A binder for this TetR family transcriptional regulator from Paucidesulfovibrio faces a chemically mixed, largely helical surface. Aromatic and aliphatic side chains lie among small hydroxyl groups and charges of both signs. How can a minibinder cover the greasy parts while giving the polar groups acceptable neighbours? Every structure and outcome here is computed, not measured.

Target sequence: MRTKIMDGARMLFREKGYSNVTMRAIGRRVGCSAAAIYRHFRNKREIMDALRHEGFERLVEIVQFEMVSTDPVQRLVEFGRGYVRFALAHPDAFALMYDLAGQGPEELMDYESEPMEGYAFFTNLVQEAVQSGKLGDVDQETLRFSLWSTVHGLSCLVNSGRLKIVHGSVDELELLDRMLRWVVHSDRS

Starting binder: MTKEEAREYFREAFRELVDPVYYFAELNPDISDKTVPRAISILRRAIDAIEEESLEEVEREERRR

The predicted pose of the binder on its target:
């Protein structure tokens, strides 16, 4: 039952946006009463939080499979490959993690819920790479922002199919790898 | 694909990469006022380099025909 509620809610959040979905609508989609949903989840936010957590767990699994190097800088590149593979393999989860929002930025950073585990994991990777001394005297904040923006933007491009159109003769992962290496090393200039 | 199509693609790609920078800056009000311009500059340089490589590949393939 819990899994069915989460699946139905995932589809509705994607179709209508978080703000436009009610517990009653989820019940109609799943084929159960709103009362049945309330036995598993206190409210709509708790359902969304469960979906985010599930997406984050999947992201970490894929990223950790990609991250085979002991070199902290190479691990950032491998993180980016895993992030894009996750987005391609789980487009629904990727969309919900980014569009946590329907609510805007507050849902990503803040507040009554745990800090985003994916963001903390990524921040630690960047910190390890900077502390290794292999990047020189790099601005950690700038690297964190530019790298995260790169992996997210590339994921959107891959999911849209646009990257394949321009680079049909080039391995998508090779192009991604080159871009990530540019971003990781570019702040030293 | 033509060179013009490639250039337009990379214009769109750059916009997609920049939007998250502004989004995350709103979530982090304590960041340095230099962080966003620096991040965008890094992204611009990366896209320009990759675009240049892609256009060179298109040109090489055209010569083989």
């Amino acid at each position: 039952m819990r899994t069915k509620i989460m699946d139905g809610a995932r589809m509705l959040f994607r179709e209508k946006g978080y703000s436009n979905v009610t517990m009653r609508a989820i019940g109609r989609r799943v084929g159960c009463s709103a009362a049945a949903i309330y036995r598993h989840f206190r409210n709509k936010r708790e359902i969304m939080d469960a979906l985010r957590h599930e997406g984050f767990e999947r992201l970490v699994e894929i990223v950790q499979f990609e991250m085979v190097s002991t070199d902290p800088v190479q691990r950032l590149v491998e993180f980016g490959r895993g992030y894009v593979r996750f987005a391609l393999a789980h487009p629904d989860a990727f969309a919900l993690m980014y569009d946590l929002a329907g609510q805007g930025p507050e849902e990503l950073m803040d507040y009554e819920s745990e800090p985003m585990e994916g963001y903390a994991f990524f921040t630690n990777l960047v910190q390890e790479a900077v502390q290794s001394g292999k990047l020189g005297d790099v601005d950690q904040e700038t690297l964190r922002f530019s790298l995260w923006s790169t992996v997210h933007g590339l994921s959107c491009l891959v999911n849209s199919g646009r990257l394949k159109i321009v680079h049909g003769s080039v391995d998508e992962l090779e192009l991604l790898d080159r871009m990530l290496r540019w971003v990781v090393h570019s702040d030293r200039s | 694909m033509t060179k013009e199509e490639a250039r337009e693609y990379f214009r769109e790609a750059f916009r997609e990469l920049v939007d998250p920078v502004y989004y995350f800056a709103e979530l982090n009000p304590d960041i340095s006022d230099k962080t966003v311009p620096r991040a965008i500059s890094i992204l611009r340089r990366a896209i320009d380099a990759i675009e240049e490589e892609s256009l060179e590949e298109v040109e090489r393939e055209e010569r083989r025909r």

Residues numbered up to 65 belong to the binder, and all higher numbers to the target. The binder meets the site with two helices and their connecting loop. Each candidate is made from, and compared with, the parent sequence, meaning the best design so far.

Problem. Would Glu12→Asp, in the first helix, hurt the binder's predicted grip on the target?

Solution. No, binding should hold steady. Glu12 forms a salt bridge with Arg162, while the shorter aspartate finds no lasting partner. That bridge appears dispensable. The parent sequence stays.

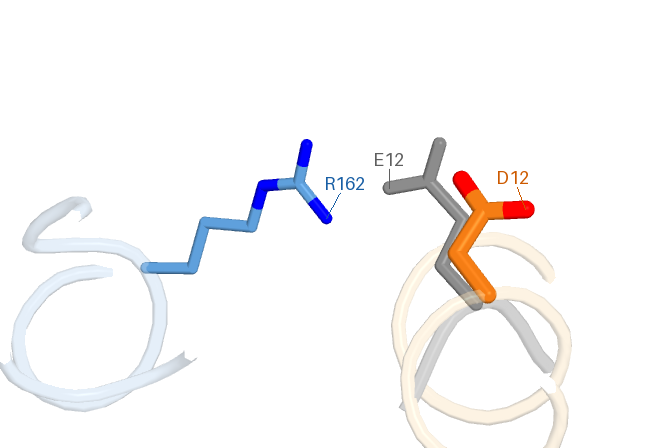
Glu12→Asp beside Arg162, with the old side chain gray, the new one orange and target residues blue. These views use one predicted model apiece and draw its polar contacts as dashes; the description keeps to bonds found in a majority of the models.

Problem. Rate the predicted effect of Asn28→Asp with Glu61→Gln: helps, hurts, or neutral?

Solution. Neutral. Asn28, in the loop, rests against Phe145. Aspartate gives up that contact and brings a negative charge near Glu141, at no evident net cost. Position 61, in the second helix, stays off the target either way. Neither change is kept.

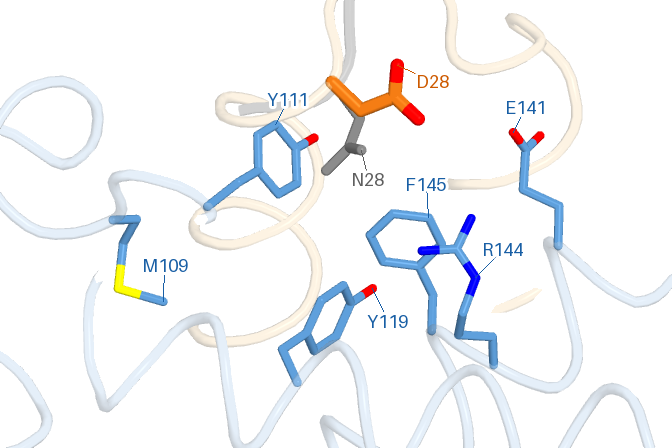
Asn28→Asp near Glu141, Arg144 and Phe145.

Problem. Is modelled binding impaired by Glu16→Ser, Leu17→Pro and Ile42→Lys together?

Solution. Yes, impaired, and no reliable complex emerges. In the parent sequence, Glu16 only grazes the target, Leu17 lies against Thr150, Gly153 and Met179, and Ile42 covers Ser146, Val183 and Ser186. Proline could disrupt the first helix, and lysine puts charge on a partly nonpolar patch, but the blame cannot be divided. The candidate is dropped.

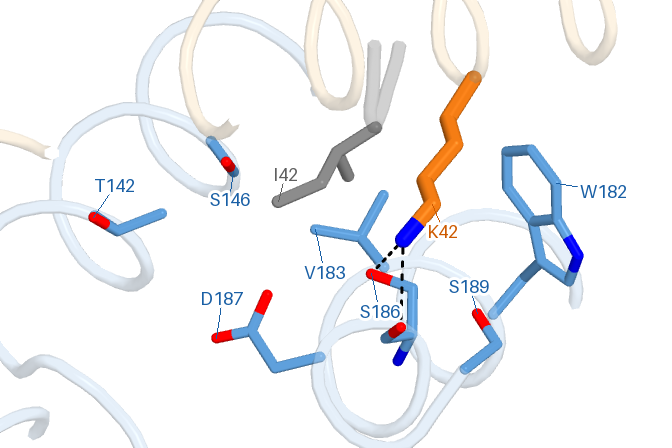
Ile42→Lys near Ser146, Trp182, Val183 and Ser186.

Problem. Tell me whether Ala39→Ile with Glu53→Arg is expected to gain or lose affinity.

Solution. It loses predicted affinity, and its placement becomes uncertain. Both changes are in the second helix. Ala39 sits against Ser146, where isoleucine may not fit, and Glu53 pairs with Arg178, which arginine would probably repel. Either could be responsible, and neither is retained.

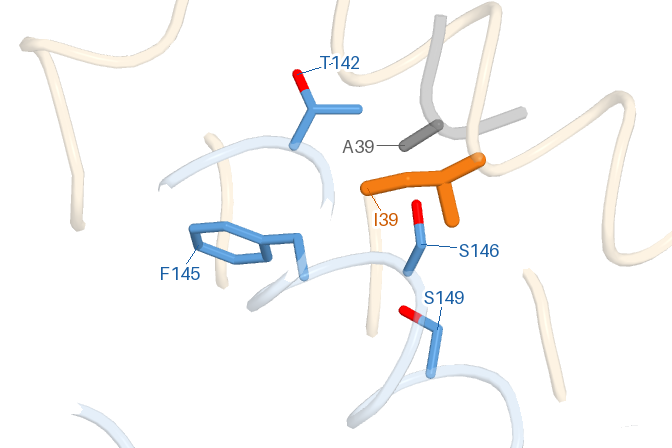
Ala39→Ile near Thr142, Phe145, Ser146 and Ser149.

Problem. Summarise the predicted binding consequence of Asn28→Val with Ser54→His.

Solution. Unaltered binding. The loop contact moves from Phe145 to Tyr111. In the second helix, Ser54's hydrogen bond to His167 gives way to one from histidine to the Val166 backbone. These look like even trades, and the parent sequence stands.

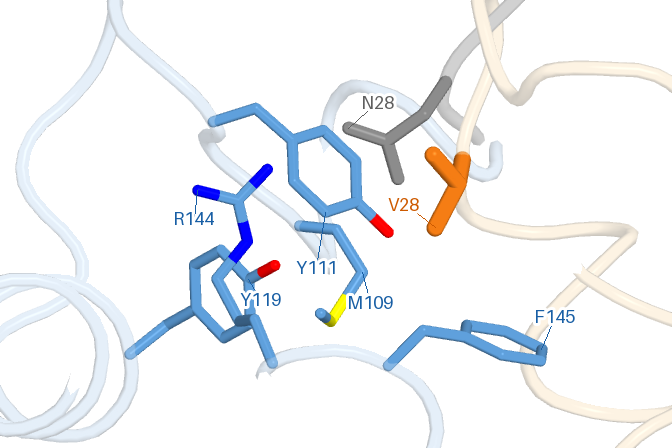
Asn28→Val near Tyr111, Tyr119 and Phe145.

Problem. Would Leu17→Lys with Phe24→Asp hurt the modelled grip on the target?

Solution. Yes, it would weaken predicted binding greatly, leaving no trustworthy arrangement. Leu17 covers the area around Gly153, and Phe24, further along the first helix, lies against Phe145 and Trp148. Burying charges in these spots would mean stripping away their water, a plausible cost for either change. Both are discarded.

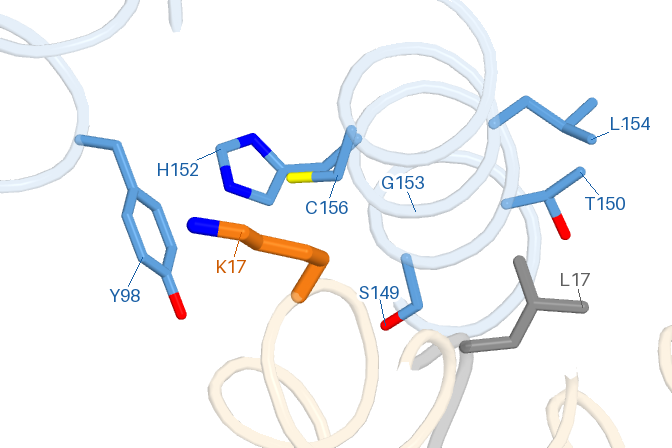
Leu17→Lys, overlaid on the parent's pose, near Thr150, Gly153 and Leu154.

Problem. Rate the predicted effect of Glu26→Arg with Leu43→Asn: helps, hurts, or neutral?

Solution. Helps. Leu43, in the second helix, scarcely reaches Ser146, Ser149 and Thr150, whereas asparagine hydrogen-bonds to all three. Position 26, in the first helix, makes no steady contact before or after. Matching an amide to this hydroxyl cluster is the likelier explanation, though it is not tested alone. This candidate becomes the parent sequence.

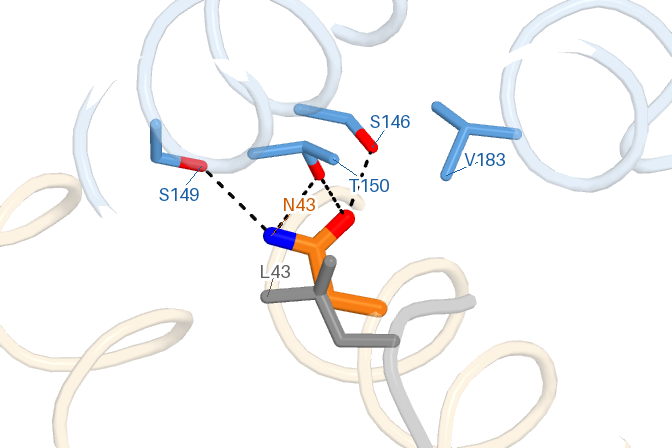
Leu43→Asn among Ser146, Ser149, Thr150 and Val183.

Problem. Is modelled binding impaired by Val21→Leu with Phe24→Ile?

Solution. Yes, impaired. Leucine keeps Val21's contact with Ser149 and adds Phe145. Isoleucine still touches Phe145 and Trp148 but loses Phe24's reach to Tyr98 and His152. A branched chain may fill this aromatic area less well than a flat ring, although leucine could also contribute. The parent sequence stays.

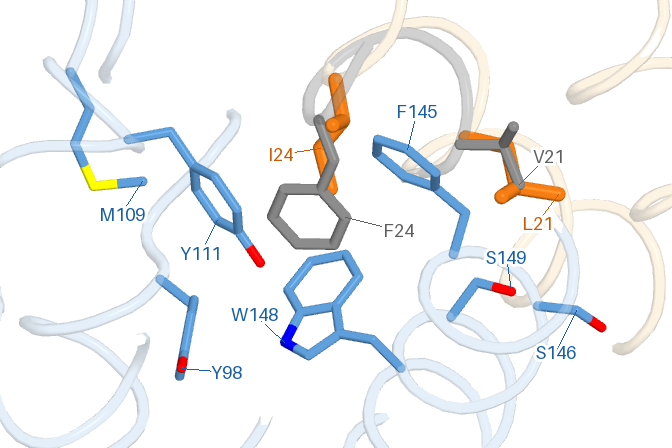
Val21→Leu and Phe24→Ile near Tyr98, Phe145, Trp148 and Ser149.

Problem. Tell me whether Pro20→Ser, in the first helix, is expected to gain or lose affinity.

Solution. Neither; predicted affinity is unchanged. Serine keeps proline's contacts with Ser149 and His152 and adds a hydrogen bond to the Gly153 backbone. However, Asn43 loses its bond to Ser146, and Ser54 its bond to His167, perhaps offsetting the gain. The change is not kept.

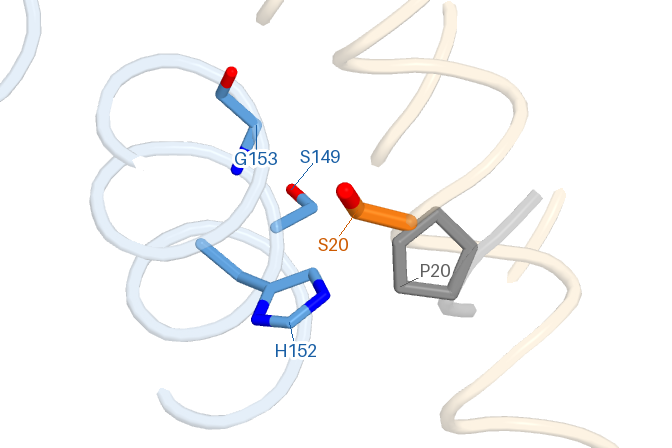
Pro20→Ser beside Ser149, His152 and Gly153.

Problem. Summarise the predicted binding consequence of Glu12→Asp, Pro20→Ser and Ile31→Val together.

Solution. Enhanced binding. This time Asp12 retains the Arg162 salt bridge. Ser20 again bonds to the Gly153 backbone, now without those losses at Asn43 and Ser54. In the loop, valine touches Glu141 and Phe145 just as isoleucine does. The first two changes are each neutral alone, so the benefit may come from valine or from the combination. All three enter the parent sequence.

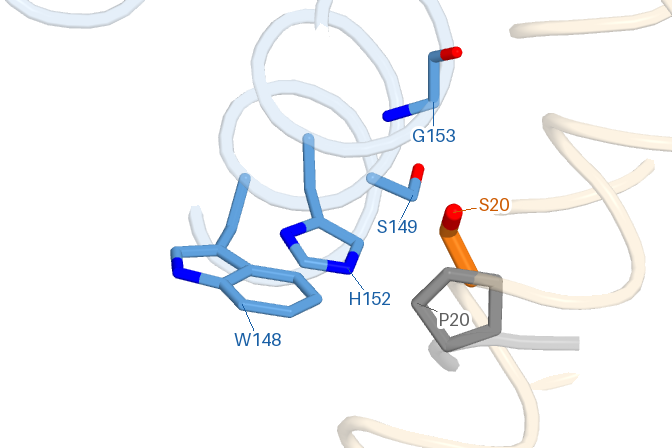
Pro20→Ser near Trp148, Ser149, His152 and Gly153.

Problem. Would Ala46→Met with Ser54→Asp, both in the second helix, hurt the predicted grip?

Solution. No, it would be expected to improve it. Ala46 reaches only Trp182, while the long, flexible methionine also reaches Thr150, Met179 and Val183, apparently filling spare room. Ser54 just brushes Arg178, but aspartate forms a salt bridge with it and touches His167. Either could supply the gain, and both are carried forward.

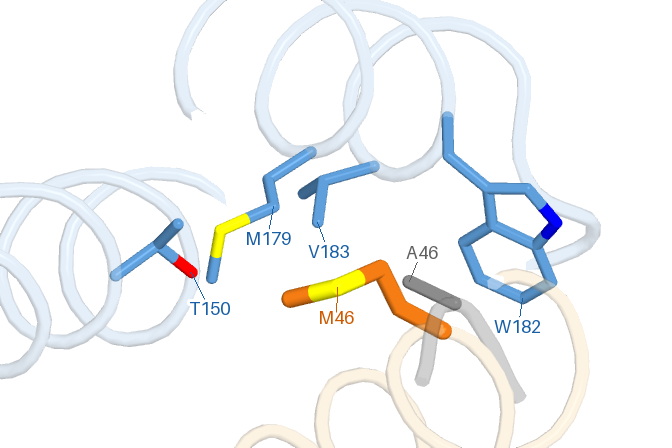
Ala46→Met among Thr150, Met179, Trp182 and Val183.

Problem. Rate the predicted effect of Phe24→Ala, Asn43→Tyr and Asp54→Ser together: helps, hurts, or neutral?

Solution. Hurts, badly. Alanine still touches Phe145 and Trp148, but offers far less surface. Tyrosine hydrogen-bonds to Thr150 and the Ser146 backbone, yet loses Asn43's bond to Ser149 and may crowd the cluster. Serine forfeits the Arg178 bridge. With several plausible causes, none can be singled out. The parent sequence stands.

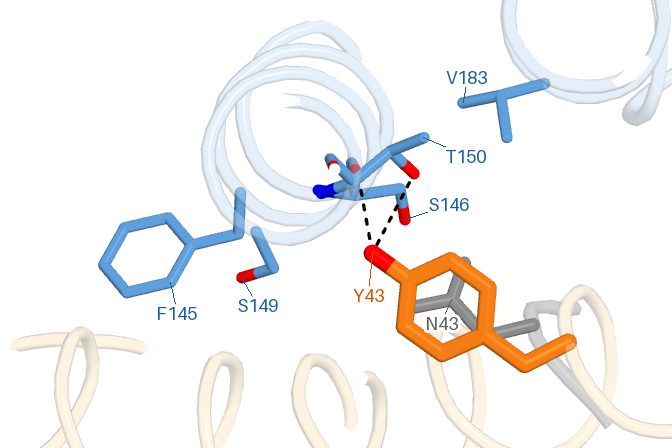
Asn43→Tyr near Ser146, Ser149 and Thr150.

Problem. Is modelled binding impaired by Glu16→Asp, Phe24→Tyr and Ala39→Lys together?

Solution. Yes, severely, with no dependable complex to inspect. Glu16 by now lies along Gly153, Cys156 and Leu157 and pairs with Arg162, and aspartate may fall short. Tyrosine adds a hydroxyl where Phe24 meets aromatic rings. Lysine needs much more room than Ala39 occupies against Phe145 and Ser146. These remain possible reasons only, and the candidate is dropped.

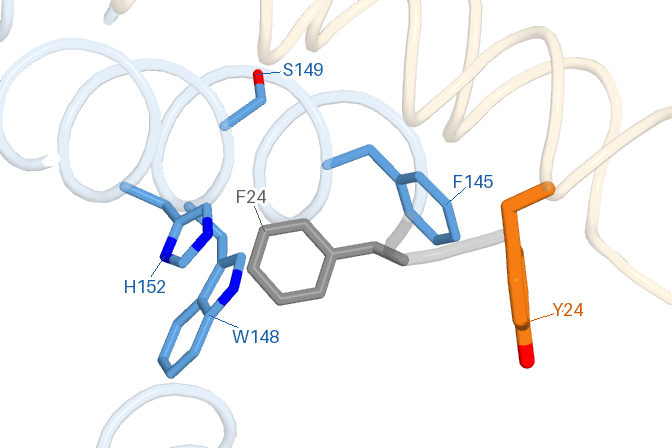
Phe24→Tyr, overlaid on the parent's pose, near Phe145, Trp148 and His152.

Problem. Tell me whether Val31→Glu with Asn43→Gln is expected to gain or lose affinity.

Solution. It loses a great deal of predicted affinity. Glutamate keeps valine's Phe145 contact and pairs with Arg144, but sits near the like-charged Glu141. Glutamine bonds to Thr150 in place of Ser146 and Ser149. Repulsion, an overlong amide, or both may be at work. Neither change is kept.

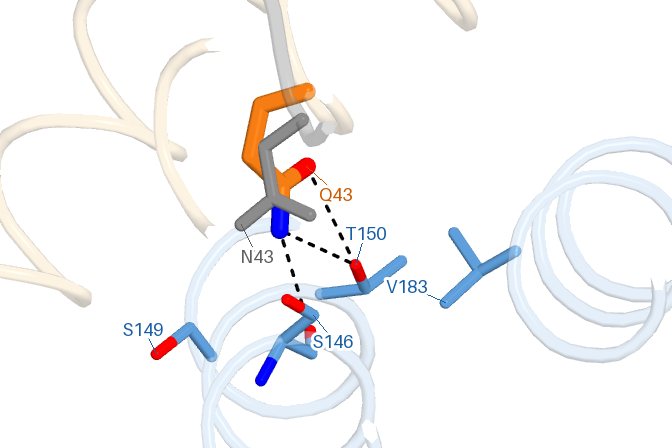
Asn43→Gln among Ser146, Ser149, Thr150 and Val183.

Problem. Summarise the predicted binding consequence of Tyr23→Leu, in the first helix.

Solution. Enhanced binding. Tyr23 rests on Tyr98 and Leu100. Leucine keeps both and adds Trp148 and His152, suggesting that a compact nonpolar chain settles better among these rings. The gain belongs to this single change, which is retained.

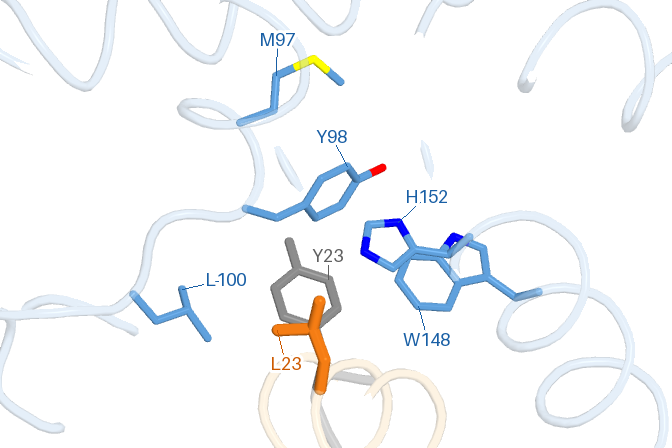
Tyr23→Leu near Tyr98, Leu100, Trp148 and His152.

That candidate is the best overall, with a confidently modelled interface and far better predicted binding than the start. It carries Glu12→Asp, Pro20→Ser, Tyr23→Leu, Glu26→Arg, Ile31→Val, Leu43→Asn, Ala46→Met and Ser54→Asp.

Final binder: MTKEEAREYFRDAFRELVDSVYLFARLNPDVSDKTVPRAISINRRMIDAIEEEDLEEVEREERRR

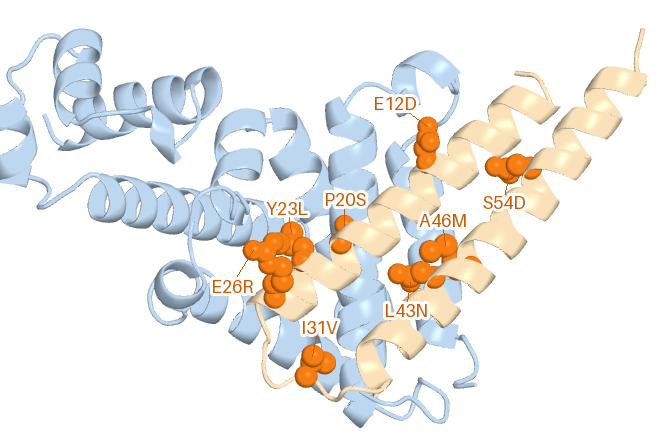
The final complex, with the target pale blue, the binder pale orange and side chains that differ from the start as orange spheres.

For this target, the predictions favor nonpolar packing around a small polar centre. Leu23 and Phe24 cover the aromatic area formed by Tyr98, Phe145 and Trp148, Leu17 covers Thr150 and Gly153, and Ile42 and Met46 cover the patch around Val183. At the centre, a short amide at 43 suits Ser146 and Ser149, Ser20 bonds to the Gly153 backbone, and Ala39 fits closely against Ser146. Acidic side chains at 53 and 54 complement Arg178, while positions 12 and 28 appear tolerant.

The predictions discourage replacing Phe24, putting proline at 17, enlarging 39 or 43, adding charge at 17, 31 or 42, and reversing the charge at 53. Each of these warnings comes from candidates with several changes, so none is established on its own.